Designing a Minibinder for a Response Regulator from Hyphomicrobiales

How can a small protein grip a surface where leucines and a tryptophan lie among charged and polar side chains? Covering the greasy groups is favorable, but taking water away from their neighbors has a cost. This is the problem posed to an 88-residue minibinder by its target, a response regulator from Hyphomicrobiales, or possibly one domain of it.

Target sequence: MAVFVIEDDEAVRDALVILLSQFGHQVSGYPDAESFLTDVLPGEDDVVLIDLGLPGLPGNQLLRWLNALAAPPRVVVISGQSQSAILDAMRDFSAVPVLRKPLTVGSLSAVL

Starting binder: MKKEKLSKKQKQEMLDFFEKWIEKYKGKNIKRKITKKEAKELIEDLRKKFPKSKEIAVFIDFLAENPKYFTVEIVLKMMKVYFKNLMQ

Co-folded model of the target and the binder:
């Protein structure tokens, strides 16, 4: 099982990578969807944490693609956006956990 | 949905397809955005060559919906990752 973090904010990305590594996970961080897509295709035992507010390819488009894969990974969305913006972006994605920023050890560990 | 099992012949067809598209861009600037014409040509070629692959249809749909986000280099690298996964 590997954990992939797609987050454009370097400080948030680095903090997530450090924290998740301390949980004992194999963790890779990416600043955008494009760097992730050209590096790896995640498998069904993997977890992908996606920020909705990515530059370039939007996070909800990356999520749509991940869900279309033959063996989709588990996805957790992270967002600093308003509740209404999250609901709009996520209207087509039932049962995907969403964590609001700022993240806590408790909220993050609960979804993993 | 289970991953497709590819025959040795089907794997060779995928390698030949990838090699053809890599060769088309050899020595050219690939760090520019893919044009709509180029994306359409790749999509049409993929549909013609692999009409029964559900996995390749997923890649086609993704490229068709999002071409403005990708350079030629990124499209080729994504296709390489995708084909490599299918050939496992």
């Amino acid at each position: 099982m590997a954990v992939f973090v797609i987050e454009d904010d370097e400080a948030v990305r680095d903090a997530l990578v450090i924290l998740l590594s301390q949980f004992g996970h194999q963790v890779s961080g990416y600043p955008d969807a494009e760097s992730f897509l050209t590096d790896v295709l995640p498998g069904e035992d993997d977890v992908v944490l996606i920020d909705l507010g990515l530059p370039g390819l939007p996070g909800n488009q990356l999520l749509r693609w991940l869900n279309a894969l033959a063996a989709p990974p588990r996805v957790v969305v992270i967002s600093g956006q308003s509740q209404s913006a999250i609901l709009d972006a996520m209207r087509d994605f039932s049962a995907v956990p969403v964590l609001r920023k700022p993240l806590t050890v408790g909220s993050l560990s609960a979804v993993l | 949905m289970k991953k497709e099992k590819l025959s040795k012949k089907q794997k060779q067809e995928m390698l030949d397809f990838f090699e053809k598209w890599i060769e088309k861009y050899k020595g050219k600037n690939i760090k520019r955005k893919i044009t709509k014409k180029e994306a359409k040509e790749l999509i049409e070629d993929l549909r013609k060559k692999f009409p029964k692959s559900k996995e390749i249809a997923v890649f086609i749909d993704f490229l068709a919906e999002n071409p403005k986000y990708f350079t030629v280099e990124i499209v080729l690298k994504m296709m390489k990752v995708y084909f490599k996964n299918l050939m496992q």

Every structure and binding effect described here is predicted by computation, not measured. The binder meets the target mainly through helices 3 and 4. Each round mutates the working design, meaning the best so far, and simultaneous mutations share responsibility for the outcome.

Problem 1. What follows from changing methionine 1 to proline, asparagine 66 to histidine and lysine 77 to threonine?

Solution. Predicted binding is much weaker, so the starting design stays. Asn66 in helix 3 originally rests on target Leu57, and Lys77 in helix 4 on target Thr38, while Met1 makes only glancing contact. The variant cannot be placed reliably, leaving the cause open.

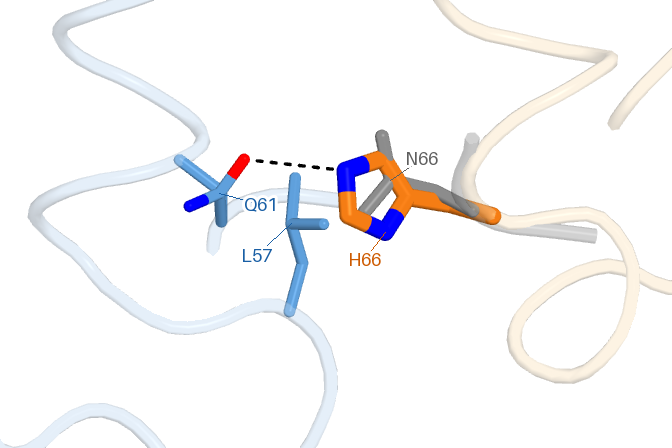
Asparagine 66 to histidine, with the old side chain gray, the new one orange, and target Leu57 and Gln61 blue. Throughout, dashed lines are the polar contacts of just the one model drawn; the text follows the consensus of the predictions, so the two can differ.

Problem 2. How does the complex respond to phenylalanine 70 to valine with tyrosine 82 to tryptophan?

Solution. The modelled interface deteriorates, and both mutations are dropped. The smaller loop residue at 70 loses target Glu34. In helix 4, Trp82 keeps target Trp65 but trades Leu41 for Ala68 and Leu69. The binder shifts, perhaps to accommodate the larger ring, gaining polar interactions while Phe62 and Val81 lose some packing.

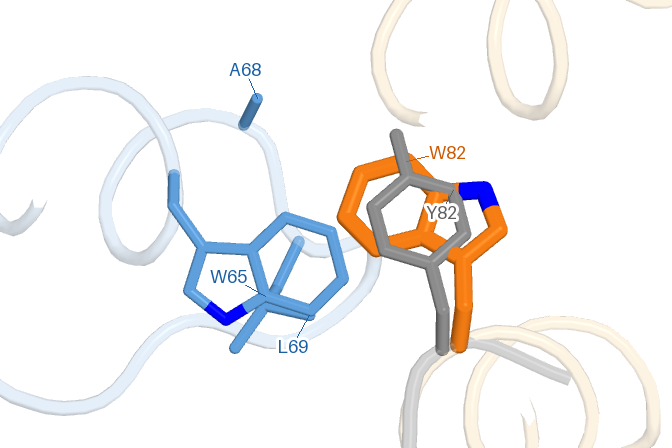
Tyrosine 82 to tryptophan near target Trp65, Ala68 and Leu69, with the old binder overlaid on the new pose.

Problem 3. What is the effect of lysine 2 to glutamate, phenylalanine 70 to isoleucine and methionine 78 to glutamine?

Solution. The predicted effect is strongly negative, and nothing is kept. No dependable pose emerges. Met78 in helix 4 lies against target Leu37, which may suit a polar amide poorly, but the ring touching target Glu34 also disappears and the peripheral Lys2 reverses charge.

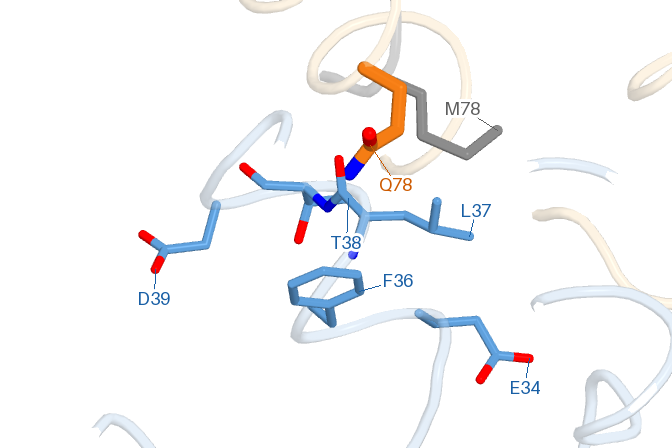
Methionine 78 to glutamine, overlaid on the earlier pose near target Leu37 and Thr38.

Problem 4. Where do lysine 52 to asparagine and valine 58 to phenylalanine lead?

Solution. Predicted binding is stronger, and this becomes the working design. In helix 3, Val58 reaches only target Ala68, whereas Phe58 also covers Arg64 and Trp65. Binder Phe59 joins in against target Trp65, and binder Glu65 forms a salt bridge with target Arg64, though some packing elsewhere is lost. Loop position 52 makes no lasting contact either way, so the ring is the likelier contributor.

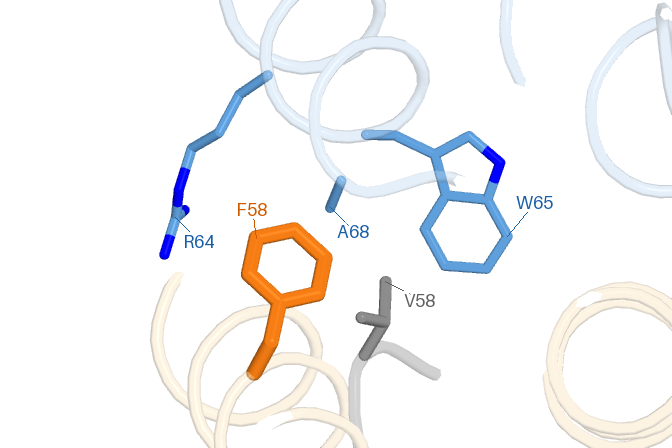
Valine 58 to phenylalanine beside target Arg64, Trp65 and Ala68.

Problem 5. What happens with phenylalanine 58 to asparagine and methionine 78 to leucine?

Solution. The pair is predicted to destabilize the complex severely and is discarded. Both original side chains touch target Trp65, and the variant has no trustworthy placement. A small amide probably replaces the ring's nonpolar surface poorly, although branching at 78 could also interfere.

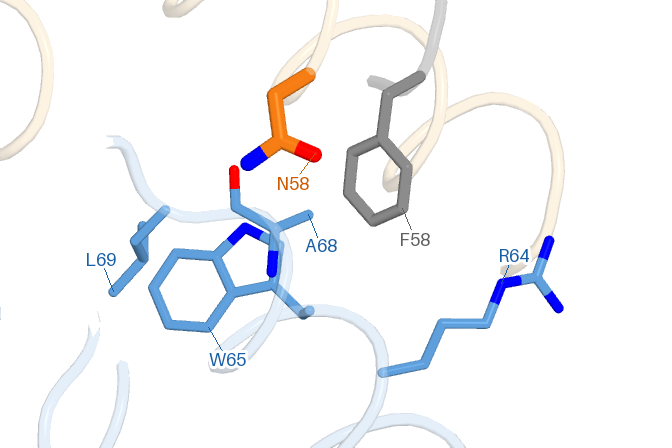
Phenylalanine 58 to asparagine beside target Arg64, Trp65, Ala68 and Leu69.

Problem 6. How do phenylalanine 58 to isoleucine, isoleucine 74 to glutamate and methionine 78 to alanine fare?

Solution. The modelled interface improves, and all three carry forward. Ile58 retains target Trp65 and Ala68, and Glu74 in helix 4 keeps its predecessor's contacts with target Glu34 and Thr38. Ala78 only grazes the target, but binder Phe62 and Phe70 now reach target Leu37. Removing methionine's bulk may let those rings settle closer.

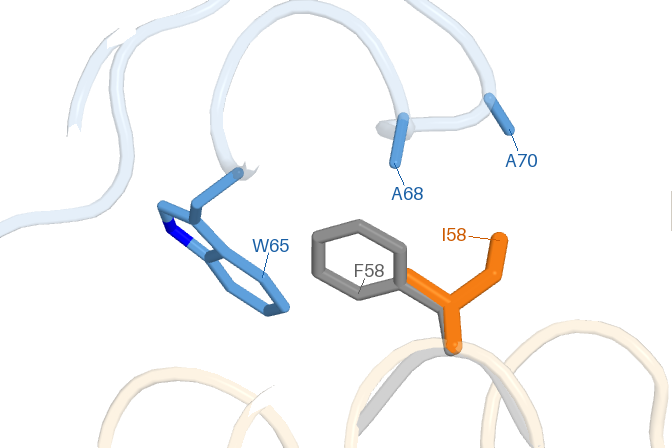
Phenylalanine 58 to isoleucine near target Trp65, Ala68 and Ala70, with the old binder overlaid on the new pose.

Problem 7. What comes of leucine 6 to phenylalanine, glutamate 55 to glutamine and isoleucine 58 to valine?

Solution. This set is predicted to boost binding and enters the working design. Neutral Gln55 in helix 3 settles against target Ala70, which glutamate only brushed. Val58 holds target Trp65 and Ala68, and binder Phe59 regains the tryptophan contact it lost in round 6. Position 6 stays off the interface. A large side chain at 58 appears unnecessary in this setting.

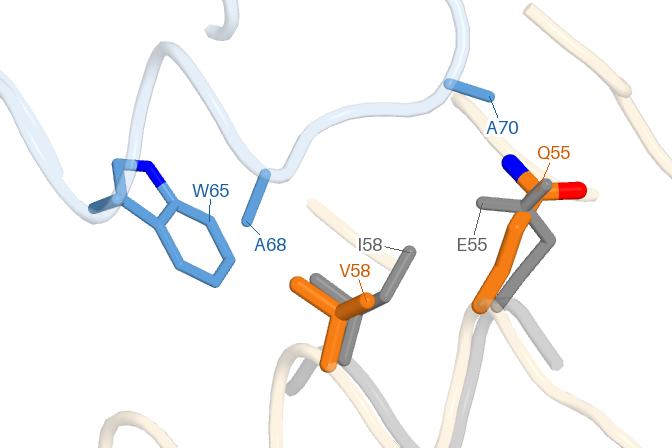
Isoleucine 58 to valine and glutamate 55 to glutamine beside target Trp65, Ala68 and Ala70.

Problem 8. What do valine 58 to serine and phenylalanine 70 to leucine do?

Solution. They are predicted to diminish binding, so neither stays. Ser58 scarcely reaches target Trp65 and Ala68, while Leu70 loses target Leu37 and only skims Glu34. A new hydrogen bond from binder Asn66 to target Gln61 apparently cannot repay the lost nonpolar packing.

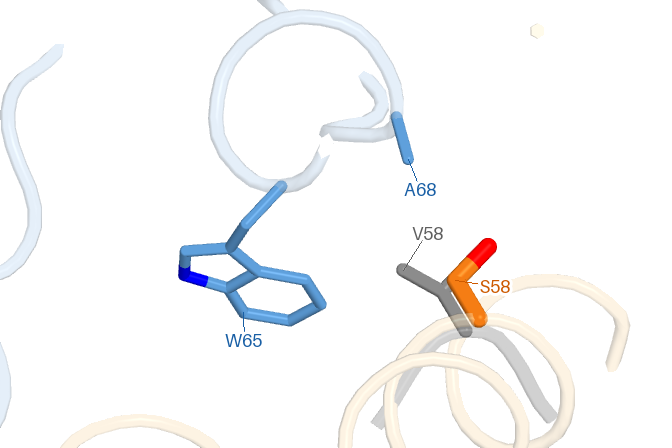
Valine 58 to serine beside target Trp65 and Ala68.

Problem 9. What results from methionine 1 to threonine with tyrosine 69 to isoleucine?

Solution. Predicted binding is far weaker, and the working design stands. The variant finds no convincing pose. Tyr69 in helix 3 spreads over target loop residues Gly56, Leu57 and Pro58, whereas Met1 is marginal, making loss of the broad ring the more plausible cause.

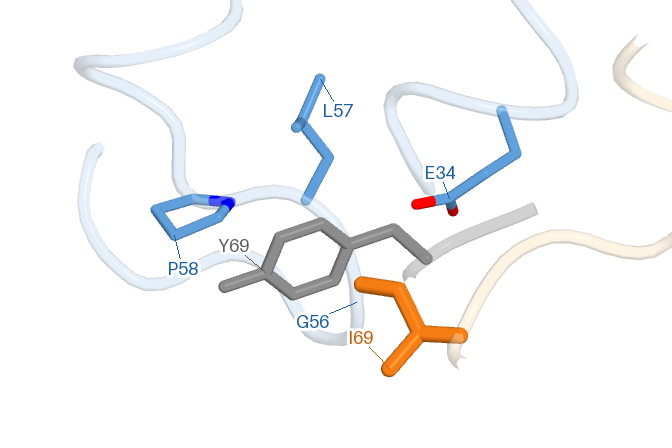
Tyrosine 69 to isoleucine, overlaid on the earlier pose near target Gly56, Leu57 and Pro58.

Problem 10. How does the design take phenylalanine 70 to leucine, alanine 78 to glutamine and asparagine 85 to lysine?

Solution. The predicted effect is heavily negative, and the set is rejected. The mutations remove a ring from target Leu37, put an amide near it, and add charge where helix 4 meets target Leu41. Each could disturb nonpolar packing, but no reliable pose is available to show how.

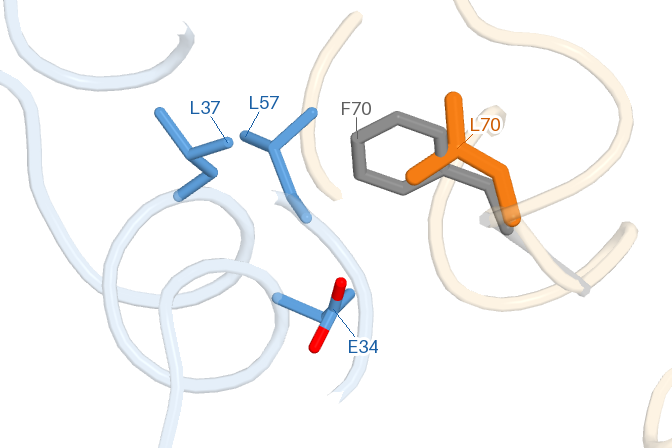
Phenylalanine 70 to leucine, overlaid on the earlier pose near target Glu34, Leu37 and Leu57.

Problem 11. What about glutamate 44 to lysine, alanine 57 to threonine and glutamate 74 to threonine?

Solution. Predicted binding is essentially unchanged, so the working design is retained. Positions 44 and 57, in helices 2 and 3, have no persistent target contact. Thr74 touches target Glu34 and Thr38 just as glutamate and isoleucine do, suggesting a tolerant position.

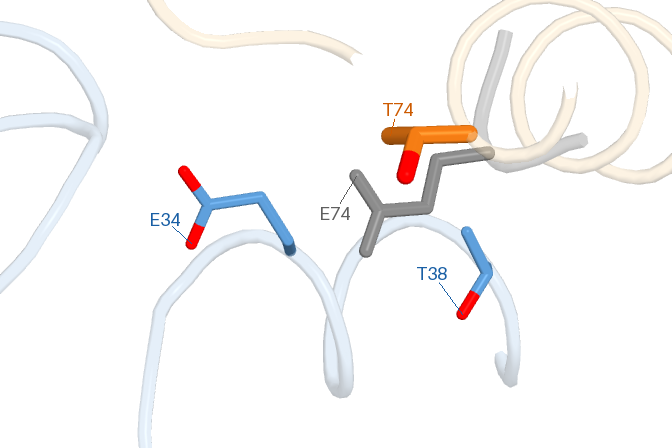
Glutamate 74 to threonine beside target Glu34 and Thr38.

Problem 12. What follows from asparagine 66 to glutamine, alanine 78 to threonine and asparagine 85 to serine?

Solution. The modelled interface deteriorates sharply, and none is adopted. The mutated positions keep their contacts, and Gln66 adds a hydrogen bond to target Gln61. However, binder Phe59 leaves target Trp65 and binder Phe62 leaves target Leu57. These indirect losses may matter, though they do not clearly explain so large a decline.

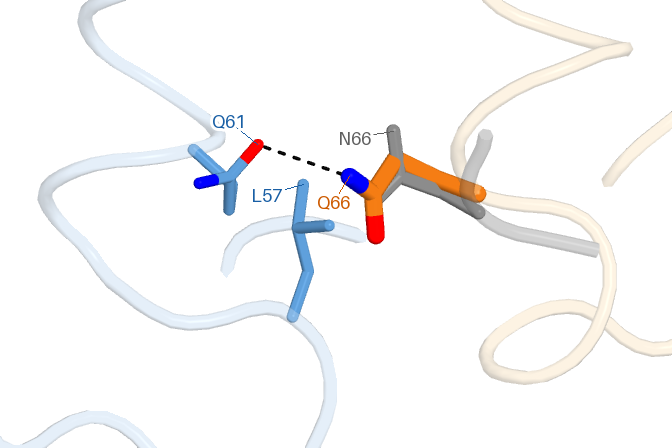
Asparagine 66 to glutamine beside target Leu57 and Gln61.

Problem 13. How do tyrosine 69 to leucine, glutamate 74 to histidine and valine 81 to asparagine affect the complex?

Solution. They are predicted to destabilize it greatly and are set aside. The binder's placement becomes uncertain. Position 69 again loses its ring, and an amide replaces the helix 4 valine that nestles along target Thr38, Asp39, Val40 and Leu41. Either seems a likelier cause than the change at 74.

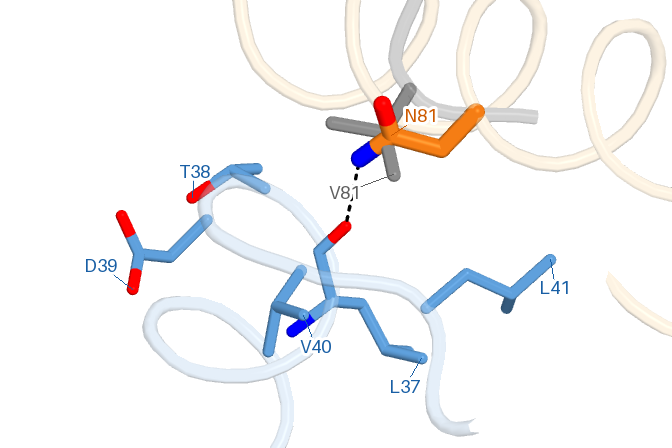
Valine 81 to asparagine beside the target stretch from Leu37 to Leu41.

Problem 14. What is the outcome of alanine 78 to glutamine with valine 81 to glutamate?

Solution. Much weaker predicted binding rules out this pair. Gln78 gains packing against target Leu37, but Glu81 keeps only Asp39 of valine's target partners. Lost packing and repulsion between neighboring carboxylates are both reasonable explanations.

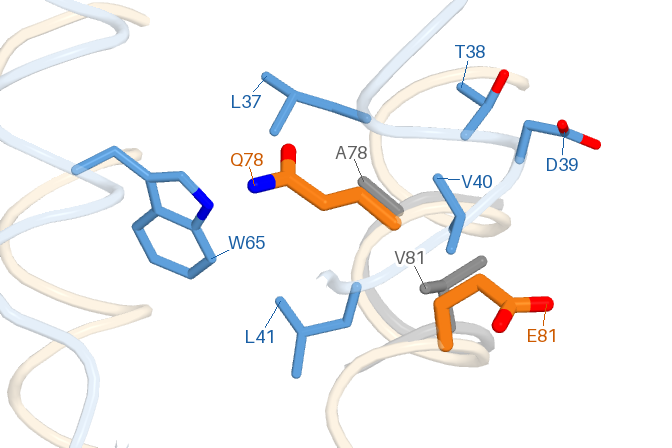
Valine 81 to glutamate and alanine 78 to glutamine near target Leu37, Asp39, Leu41 and Trp65.

Problem 15. What happens with aspartate 45 to glutamate, glutamine 55 to lysine and valine 81 to lysine?

Solution. The combination is predicted to diminish binding steeply and is not kept. Lys81 touches target Asp39 and hydrogen bonds to its backbone but gives up Thr38, Val40 and Leu41. Lys55 loosens from target Ala70, and position 45 remains out of contact. Since either charge at 81 accompanies a large decline, lost packing is a better shared explanation than repulsion.

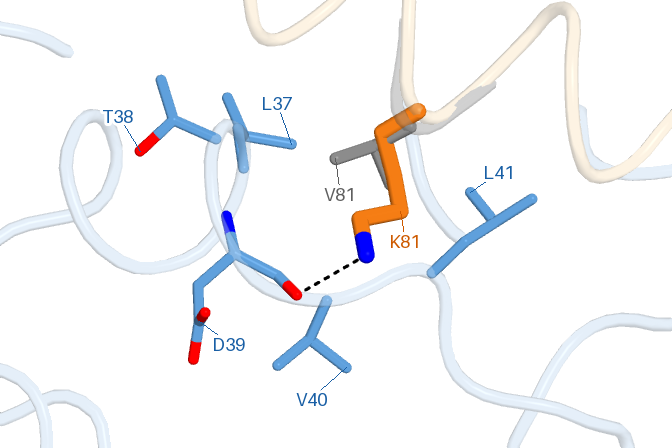
Valine 81 to lysine beside the target stretch from Leu37 to Leu41.

Problem 16. Where do valine 58 to isoleucine and tyrosine 69 to alanine lead?

Solution. The predicted effect is strongly negative, and both are dropped. No credible pose remains. Isoleucine at 58 is accommodated in round 6, so suspicion falls on Ala69, whose methyl group is unlikely to span the target loop as tyrosine does.

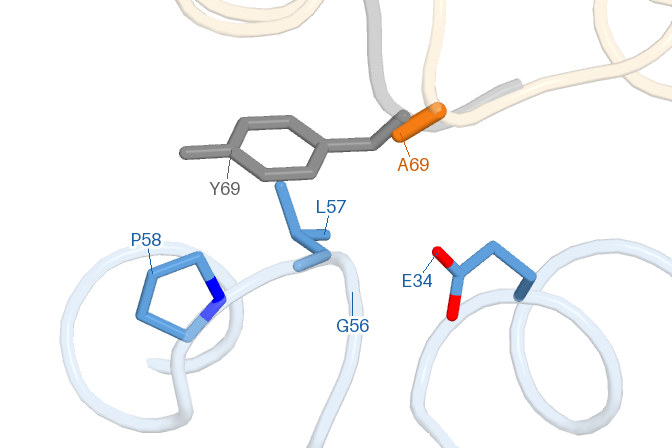
Tyrosine 69 to alanine near target Gly56, Leu57 and Pro58.

The best design overall comes from round 7, with far stronger predicted binding than the start and a confidently modelled interface. It carries Phe6, Asn52, Gln55, Glu74 and Ala78, while position 58 has returned to valine.

Final binder: MKKEKFSKKQKQEMLDFFEKWIEKYKGKNIKRKITKKEAKELIEDLRKKFPNSKQIAVFIDFLAENPKYFTVEEVLKAMKVYFKNLMQ

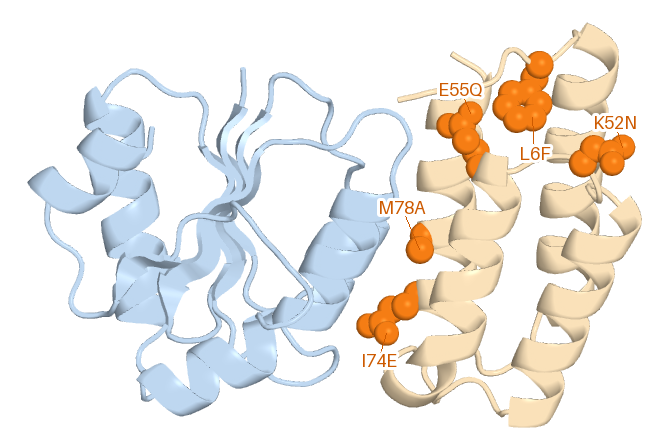
The final complex, with the target pale blue, the binder pale orange and side chains that differ from the start as orange spheres.

The predictions favor a binder that covers this target's nonpolar patches closely. In helix 3, that means a hydrophobic residue at 58 against target Trp65 and Ala68, Phe59 against the same tryptophan, and Phe62 across target Leu37, Leu57 and Trp65. They also favor Tyr69 over the target's Gly56 to Pro58 loop, neutral Gln55 beside target Ala70, and the binder's loop residue Phe70 on target Glu34 and Leu37.

In helix 4, the favored arrangement has compact, nonpolar Val81 along target Thr38 to Leu41, Tyr82 bridging target Leu41 and Trp65, and a small alanine at 78, with room for variety at 74. Because the mutations come in groups, these preferences are inferences. The predictions argue against polar residues at 58, 78 and 81, against removing the rings at 69 and 70, and against giving up packing for a hydrogen bond.